The starting design is a 118-residue nanobody directed at an AlpA family transcriptional regulator from Burkholderiales.

Target sequence: MNPPTQITYPAGALLRVSQICRNTKTGQPGLLPINRATWYKWIAAGRVPEGRKLGEKTTVWPIEQVLNIGHAADA

Starting nanobody: QVQLQESGGGLVQAGGSLRLSCAASGTIDGIIYQGWYRQAPGKEREFVATIFSFGRPDYADSVKGRFTISRDNAKNTVYLQMNSLKPEDTAVYYCAVLITGGEITLYWGQGTQVTVSS

Residues are numbered sequentially along each chain, without an antibody scheme. All structures are computed, and every binding outcome comes from a prediction of the interface, not a measurement.

The binder's CDR3 runs along the target's N-terminal segment, where I104 and L106 make backbone hydrogen bonds with target Y9 and I7. In CDR1, Y33 hydrogen-bonds to the backbone of target L31 and lies against target L32 and P33. CDR2 reaches target P33 and G70, while framework residues meet target M1, P3, P4, R22, T26 and P29. This design is the first baseline, and each mutant is built on the baseline current at the time.

## Mutant 1: E103Y

By the model's reckoning, E103Y in CDR3 binds about as well as the baseline. The glutamate rests against target T8, and the tyrosine extends to target P10 too. The added ring contact brings no evident benefit, so E103 stays.

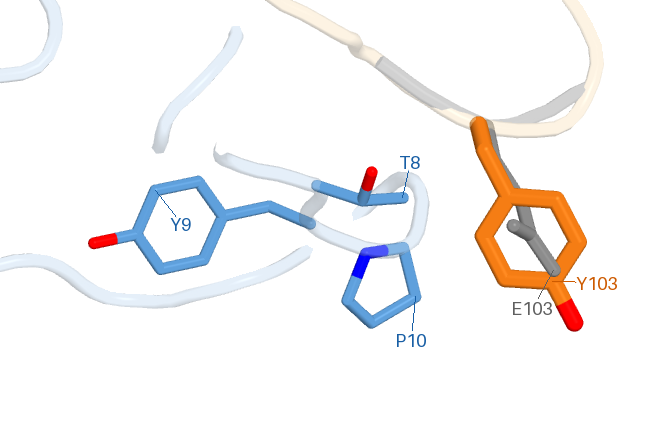
E103Y near target T8, Y9 and P10, with the old side chain gray, the new one orange and target residues blue. Throughout, dashed lines are the polar contacts of just the one model drawn; the text goes by what most predictions agree on, which may be fewer bonds.

## Mutant 2: F54T

One would expect F54T in CDR2 to bind about as tightly as the baseline. The phenylalanine lies against target G70, whereas threonine hydrogen-bonds to that residue's backbone and touches target H71. The polar contact may offset the lost ring. F54 stays.

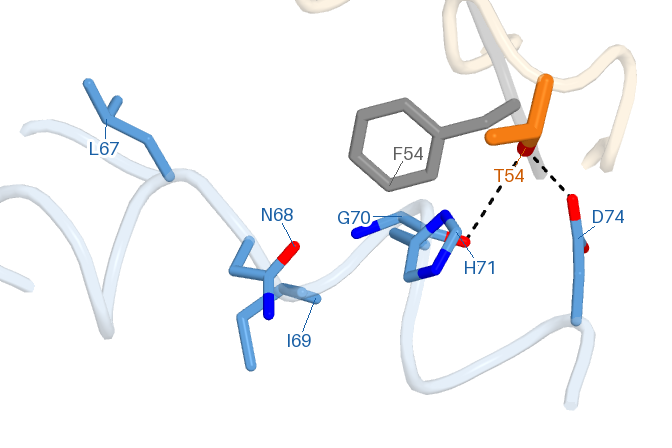
F54T beside target G70, H71 and D74.

## Mutant 3: I104P

The binder carrying I104P in CDR3 is predicted to outperform the baseline. Like isoleucine, proline keeps a backbone hydrogen bond with target Y9 and nonpolar contact with target I63 and L67. Binder T100 now also reaches target L67. With the contacts so similar, one possibility is that proline stiffens the loop in a suitable shape. This mutant becomes the baseline.

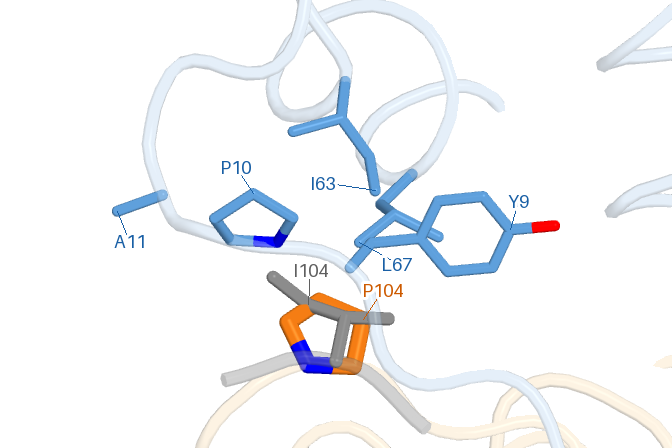
I104P among target Y9, I63 and L67.

## Mutant 4: F54L

F54L is computed to be unfavorable for binding. In this baseline the CDR2 ring covers target I69 and G70, while leucine shifts to target G70 and H71. It loses the hydrophobic partner without forming the hydrogen bond that threonine made, which may explain the decline. F54 is kept.

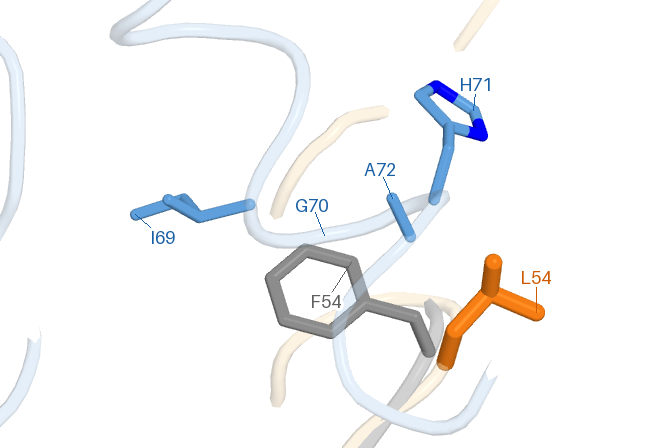
F54L near target I69, G70 and H71.

## Mutant 5: L106F

Swapping in L106F in CDR3 is predicted to leave a weaker binder. The backbone hydrogen bond with target I7 survives, and binder W108 gains one with target T5. However, framework Q39, R45 and Y94 lose contact with target M1, P4 and P3, suggesting that the target's tail is displaced. L106 is kept.

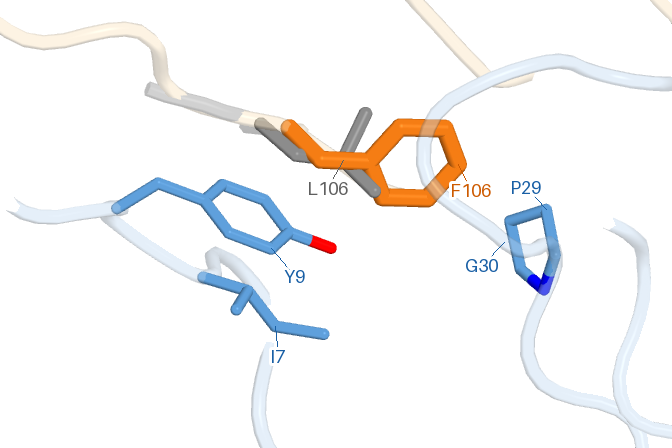
L106F near target I7, Y9, P29 and G30.

## Mutant 6: F52W

For F52W in CDR2, the model finds essentially no change in binding. Phenylalanine touches target P33, I34 and W42, and tryptophan exchanges target I34 for L32. Binder F54 also reaches target D74. The larger ring appears mainly to trade one hydrophobic partner for another, and the baseline stands.

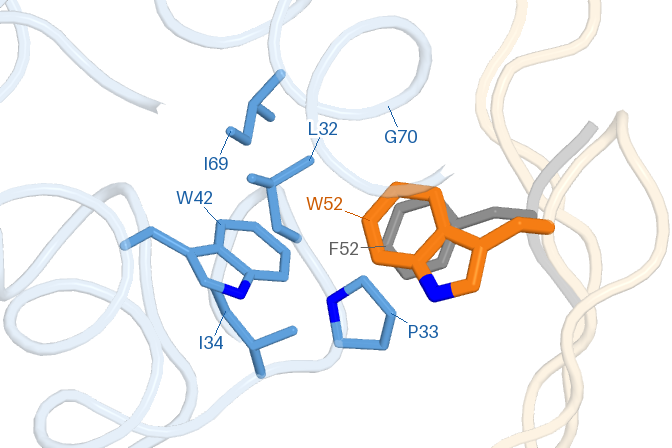
F52W among target L32, P33, I34 and W42.

## Mutant 7: Y33D

By the model's reckoning, Y33D in CDR1 is a far weaker binder than the baseline. The tyrosine hydrogen-bonds to the backbone of target L31 and covers target L32 and P33. The mutant cannot be placed reliably, so its contacts are unknown. A short, charged side chain probably suits this nonpolar patch poorly. Y33 stays.

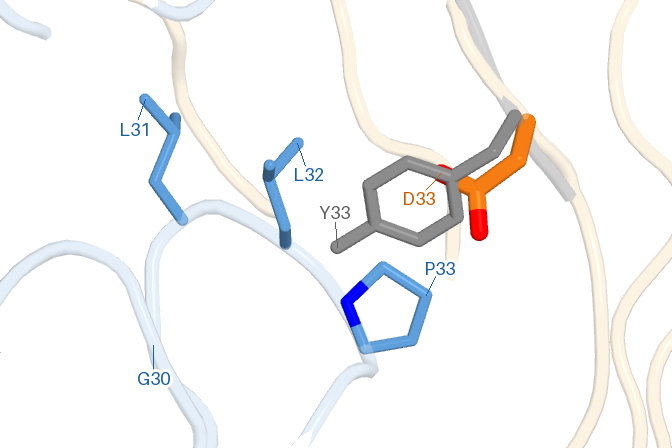
Y33D laid onto the baseline's pose, beside target G30, L31, L32 and P33.

## Mutant 8: L106S

One would expect L106S to bind more weakly than the baseline. Serine keeps the backbone bond with target I7, and binder W108 again bonds with target T5. But binder Y33 loses its hydrogen bond to target L31 and its contact with target L32, and binder Q39 leaves target M1. Leucine may help position neighboring parts of the interface, and it is retained.

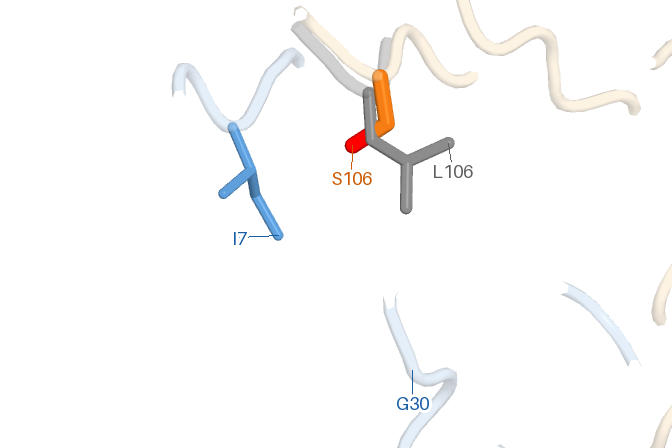
L106S near target I7 and G30.

## Mutant 9: L106M

The binder carrying L106M is predicted to underperform the baseline. Methionine keeps the bond with target I7 and adds contact with target L31, and binder W108 bonds with target T5. Yet binder Q39 and Y94 part from target M1 and P4. Aromatic, small and flexible replacements all disturb contacts with the tail, which suggests that leucine's particular shape matters. L106 stays.

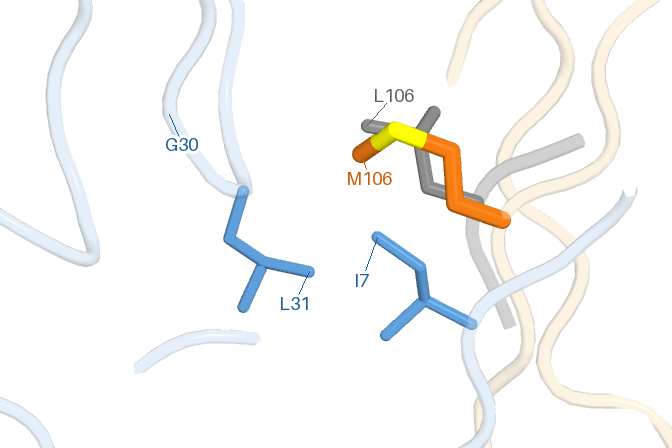
L106M near target I7, G30 and L31.

## Mutant 10: F54Y and E103L

Together, F54Y and E103L are computed to be about neutral for binding. In CDR2, tyrosine keeps target G70 but loses target I69. In CDR3, leucine keeps target T8 and adds target A11. The changes may each matter little or may cancel, and neither is carried forward.

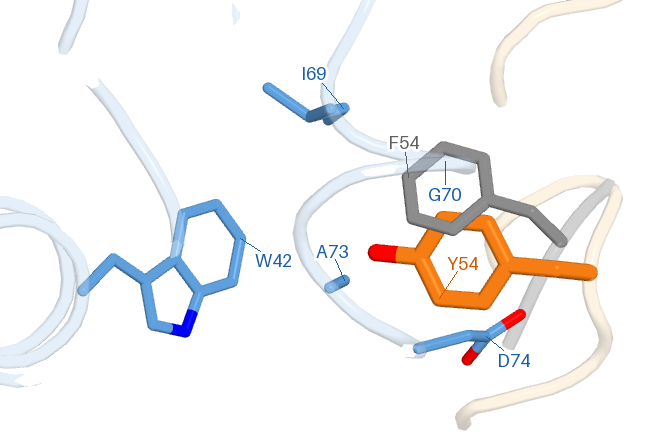
F54Y near target I69, G70, A73 and D74.

## Mutant 11: L98M

Swapping in L98M in CDR3 is predicted to give a stronger binder. Leucine touches target L31, while the longer, flexible methionine also reaches target Y9, plausibly filling the space between them better. Binder Y33 moves its hydrogen bond from target L31 to G30, and framework Y37 and R45 engage target G27, the latter through a backbone hydrogen bond. Binder E44 and F47 lose target T26 and P33. This mutant becomes the baseline.

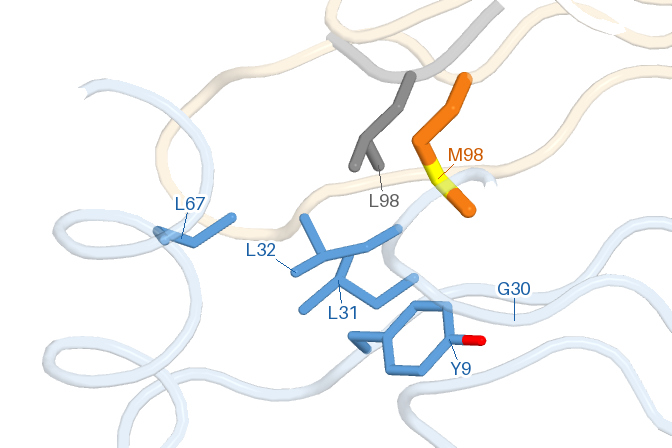
L98M among target Y9, G30, L31 and L67.

## Mutant 12: F52W

For F52W on the new baseline, the predicted change in binding is a large increase. Phenylalanine here touches only target P33 and I34. Tryptophan gives up target I34 but spans target L32, P33, W42, G70 and A73, bridging the loop and the helices. Binder V92 gains target M1, while binder F54 loses target H71. The same change was neutral before L98M, so the adjusted pose probably lets the broad ring reach more surface. F52W joins the baseline.

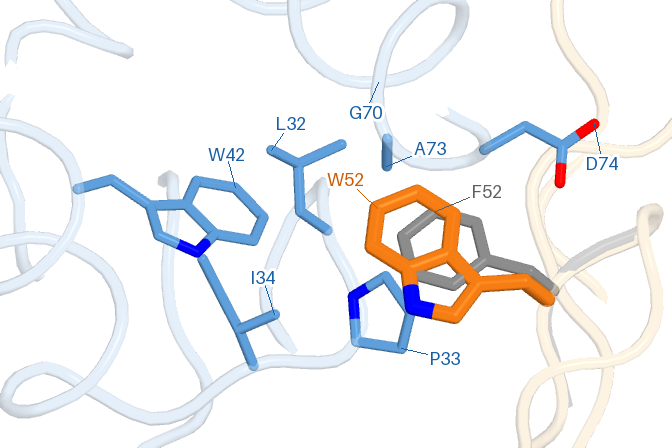
F52W among target L32, P33, W42, G70 and A73.

## Mutant 13: E103S and T105M

By the model's reckoning, the mutant with E103S and T105M in CDR3 binds far more weakly than the baseline. Glutamate lies against target T8, P10 and A11, whereas serine only grazes that stretch. Methionine still touches target T8 but loses threonine's hydrogen bond to it and the contact with target Q6. Binder R45 also loses its backbone bond with target G27, and binder Y107 leaves target Q6. Either change could be responsible, and both are dropped.

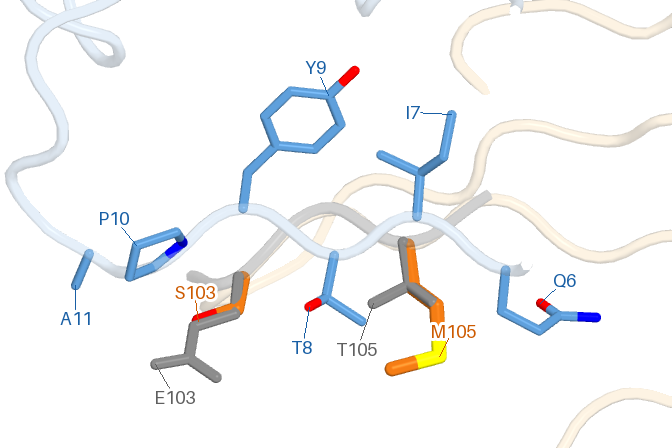
E103S and T105M along target Q6 through A11.

## Mutant 14: F54L

One would expect F54L to bind about as tightly as the present baseline. The ring now lies against target A73 and D74, and leucine keeps target D74 while adding a backbone hydrogen bond to it. Binder W52 trades target L32 for D74. F54 no longer touches target I69, which may be why replacing it costs less than in mutant 4. The baseline stands.

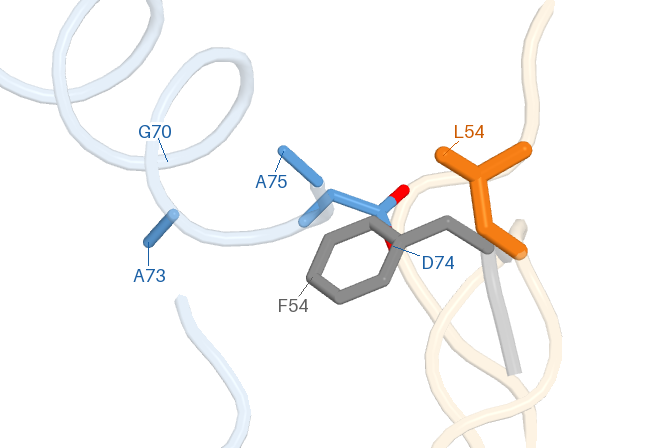
F54L near target A73, D74 and A75.

## Mutant 15: Y107F

The binder carrying Y107F in CDR3 is predicted to roughly match the baseline. Both rings rest against target Q6, so the hydroxyl appears dispensable. Binder Y94 gains a hydrogen bond to the backbone of target N2, while binder V92 loses target M1. Y107 stays.

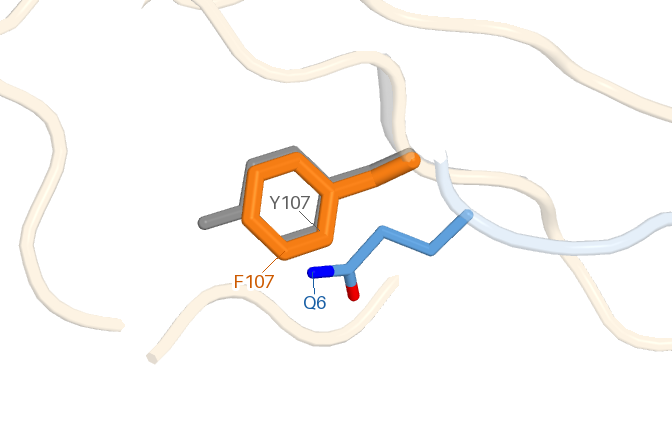
Y107F beside target Q6.

## Mutant 16: E103K and Y107D

Together, E103K and Y107D in CDR3 are computed to be strongly unfavorable for binding. Lysine keeps target T8 but loses target P10 and A11. Aspartate still touches target Q6 and even hydrogen-bonds to it. Binder W52 and P104 lose target A73 and L31. The charge reversal, the missing ring or both may unsettle the interface, and neither change is kept.

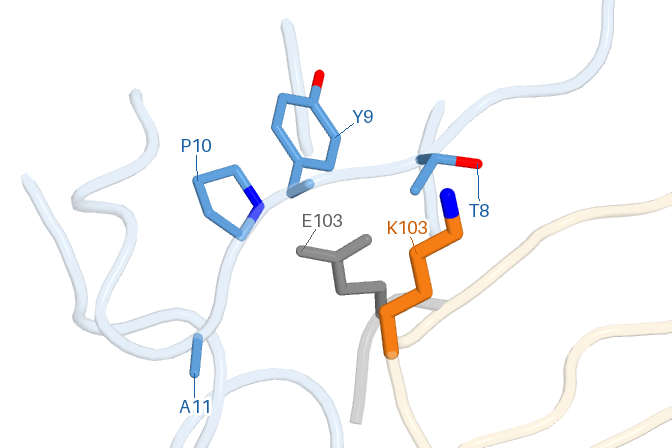
E103K near target T8, P10 and A11.

## Mutant 17: F54Y and L106Y

Swapping in F54Y and L106Y is predicted to leave a much weaker binder. Y54 keeps the contacts with target A73 and D74. Y106 retains target I7 and P29 and adds hydrogen bonds to the backbone of target P29, G30 and L31. However, binder M98 loses target Y9, P104 loses target L31, and W108 loses its bond to target T5. Earlier results at position 106 make L106Y the likelier cause, though it is not tested alone. Both changes are dropped.

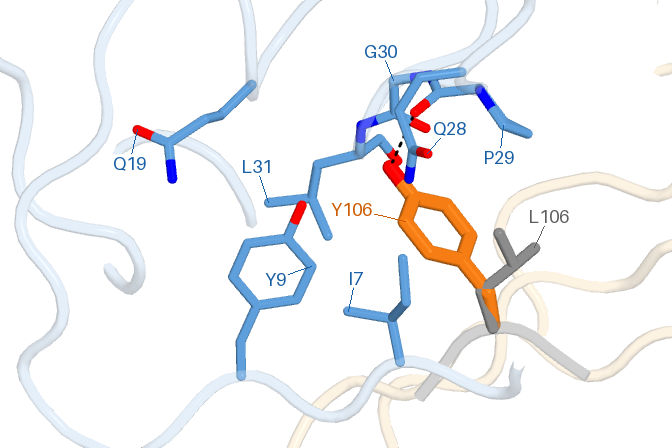
L106Y among target I7, P29, G30 and L31.

## Mutant 18: F54L and G102A

For F54L with G102A, the predicted change in binding is an increase. L54 again makes a backbone hydrogen bond to target D74, and binder W52 trades target L32 for D74. In CDR3, alanine only brushes target Y9, P10 and A11, much as glycine brushed Y9 and A11. F54L alone was neutral on this baseline, so the gain appears to need G102A, alone or in combination. The contacts do not explain it, though alanine may restrain the loop. Both changes enter the baseline.

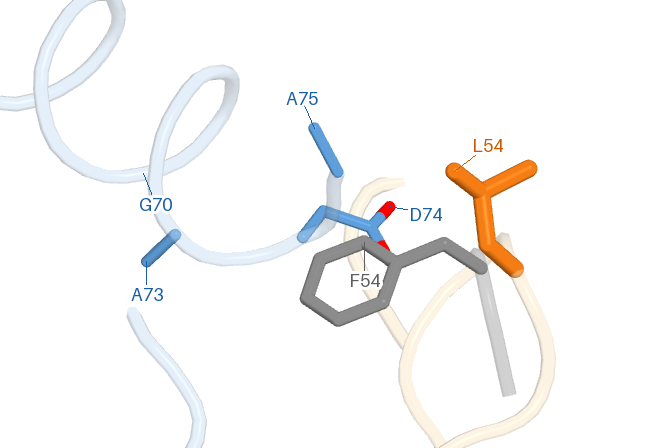
F54L beside target G70, A73, D74 and A75.

## Mutant 19: M98F and P104E

By the model's reckoning, the mutant with M98F and P104E in CDR3 is far weaker than the baseline. Phenylalanine keeps target L31 but exchanges target Y9 for L32 and L67. Glutamate keeps the backbone bond with target Y9 but loses proline's nonpolar contact with target Y9 and L31, and places a charge beside target I63 and L67. Binder Y33 shifts its bond back to target L31, and binder D58 loses a salt bridge with target R22. The individual effects cannot be separated, and neither change is kept.

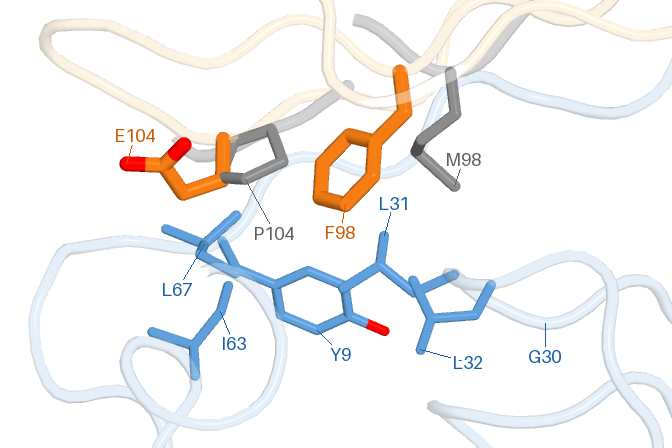
P104E and M98F among target Y9, L31, L32, I63 and L67.

## The final design

The best design is mutant 18, which carries F52W, F54L, L98M, G102A and I104P. It is predicted to bind far better than the starting design, and its interface is modelled with confidence.

Final nanobody: QVQLQESGGGLVQAGGSLRLSCAASGTIDGIIYQGWYRQAPGKEREFVATIWSLGRPDYADSVKGRFTISRDNAKNTVYLQMNSLKPEDTAVYYCAVMITGAEPTLYWGQGTQVTVSS

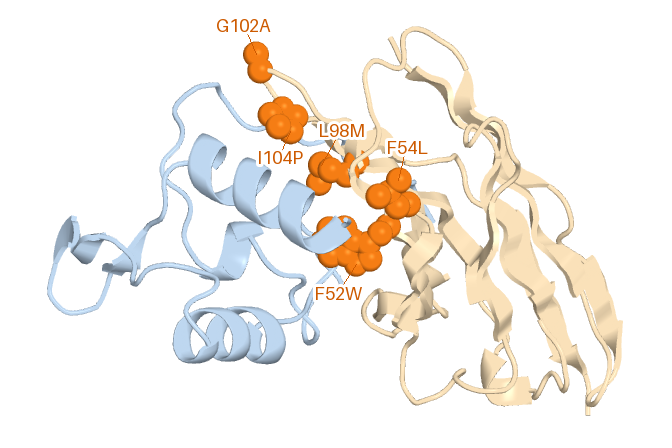
The final complex, with the target pale blue, the binder pale orange and the side chains that differ from the start as orange spheres.

## What this target wants

The predictions favor a CDR3 paired with the target's N-terminal segment through backbone bonds at binder positions 104 and 106. They prefer proline at 104, against target Y9, L31, I63 and L67, flexible methionine at 98, between target Y9 and L31, and leucine at 106. Binder T105 supplies a hydrogen bond to target T8, and alanine at 102 helps, at least alongside L54.

Around target P33, the predictions favor aromatic side chains: tyrosine at binder position 33 and, once M98 is present, tryptophan at 52, reaching toward target W42 and A73. Binder R45, Y94 and W108 hold the target's tail and its G27–P29 loop, while binder D58 pairs with target R22. Binder position 54 tolerates some variety, depending on its surroundings, as does 103, and 107 accepts either tyrosine or phenylalanine.

The predictions argue against aspartate at binder position 33 and against every tested replacement of L106. They also disfavor the pairs E103S with T105M, E103K with Y107D, and M98F with P104E. New hydrogen bonds count for little when neighboring nonpolar contacts are lost, and a change that is neutral on one baseline can be worth retesting on another.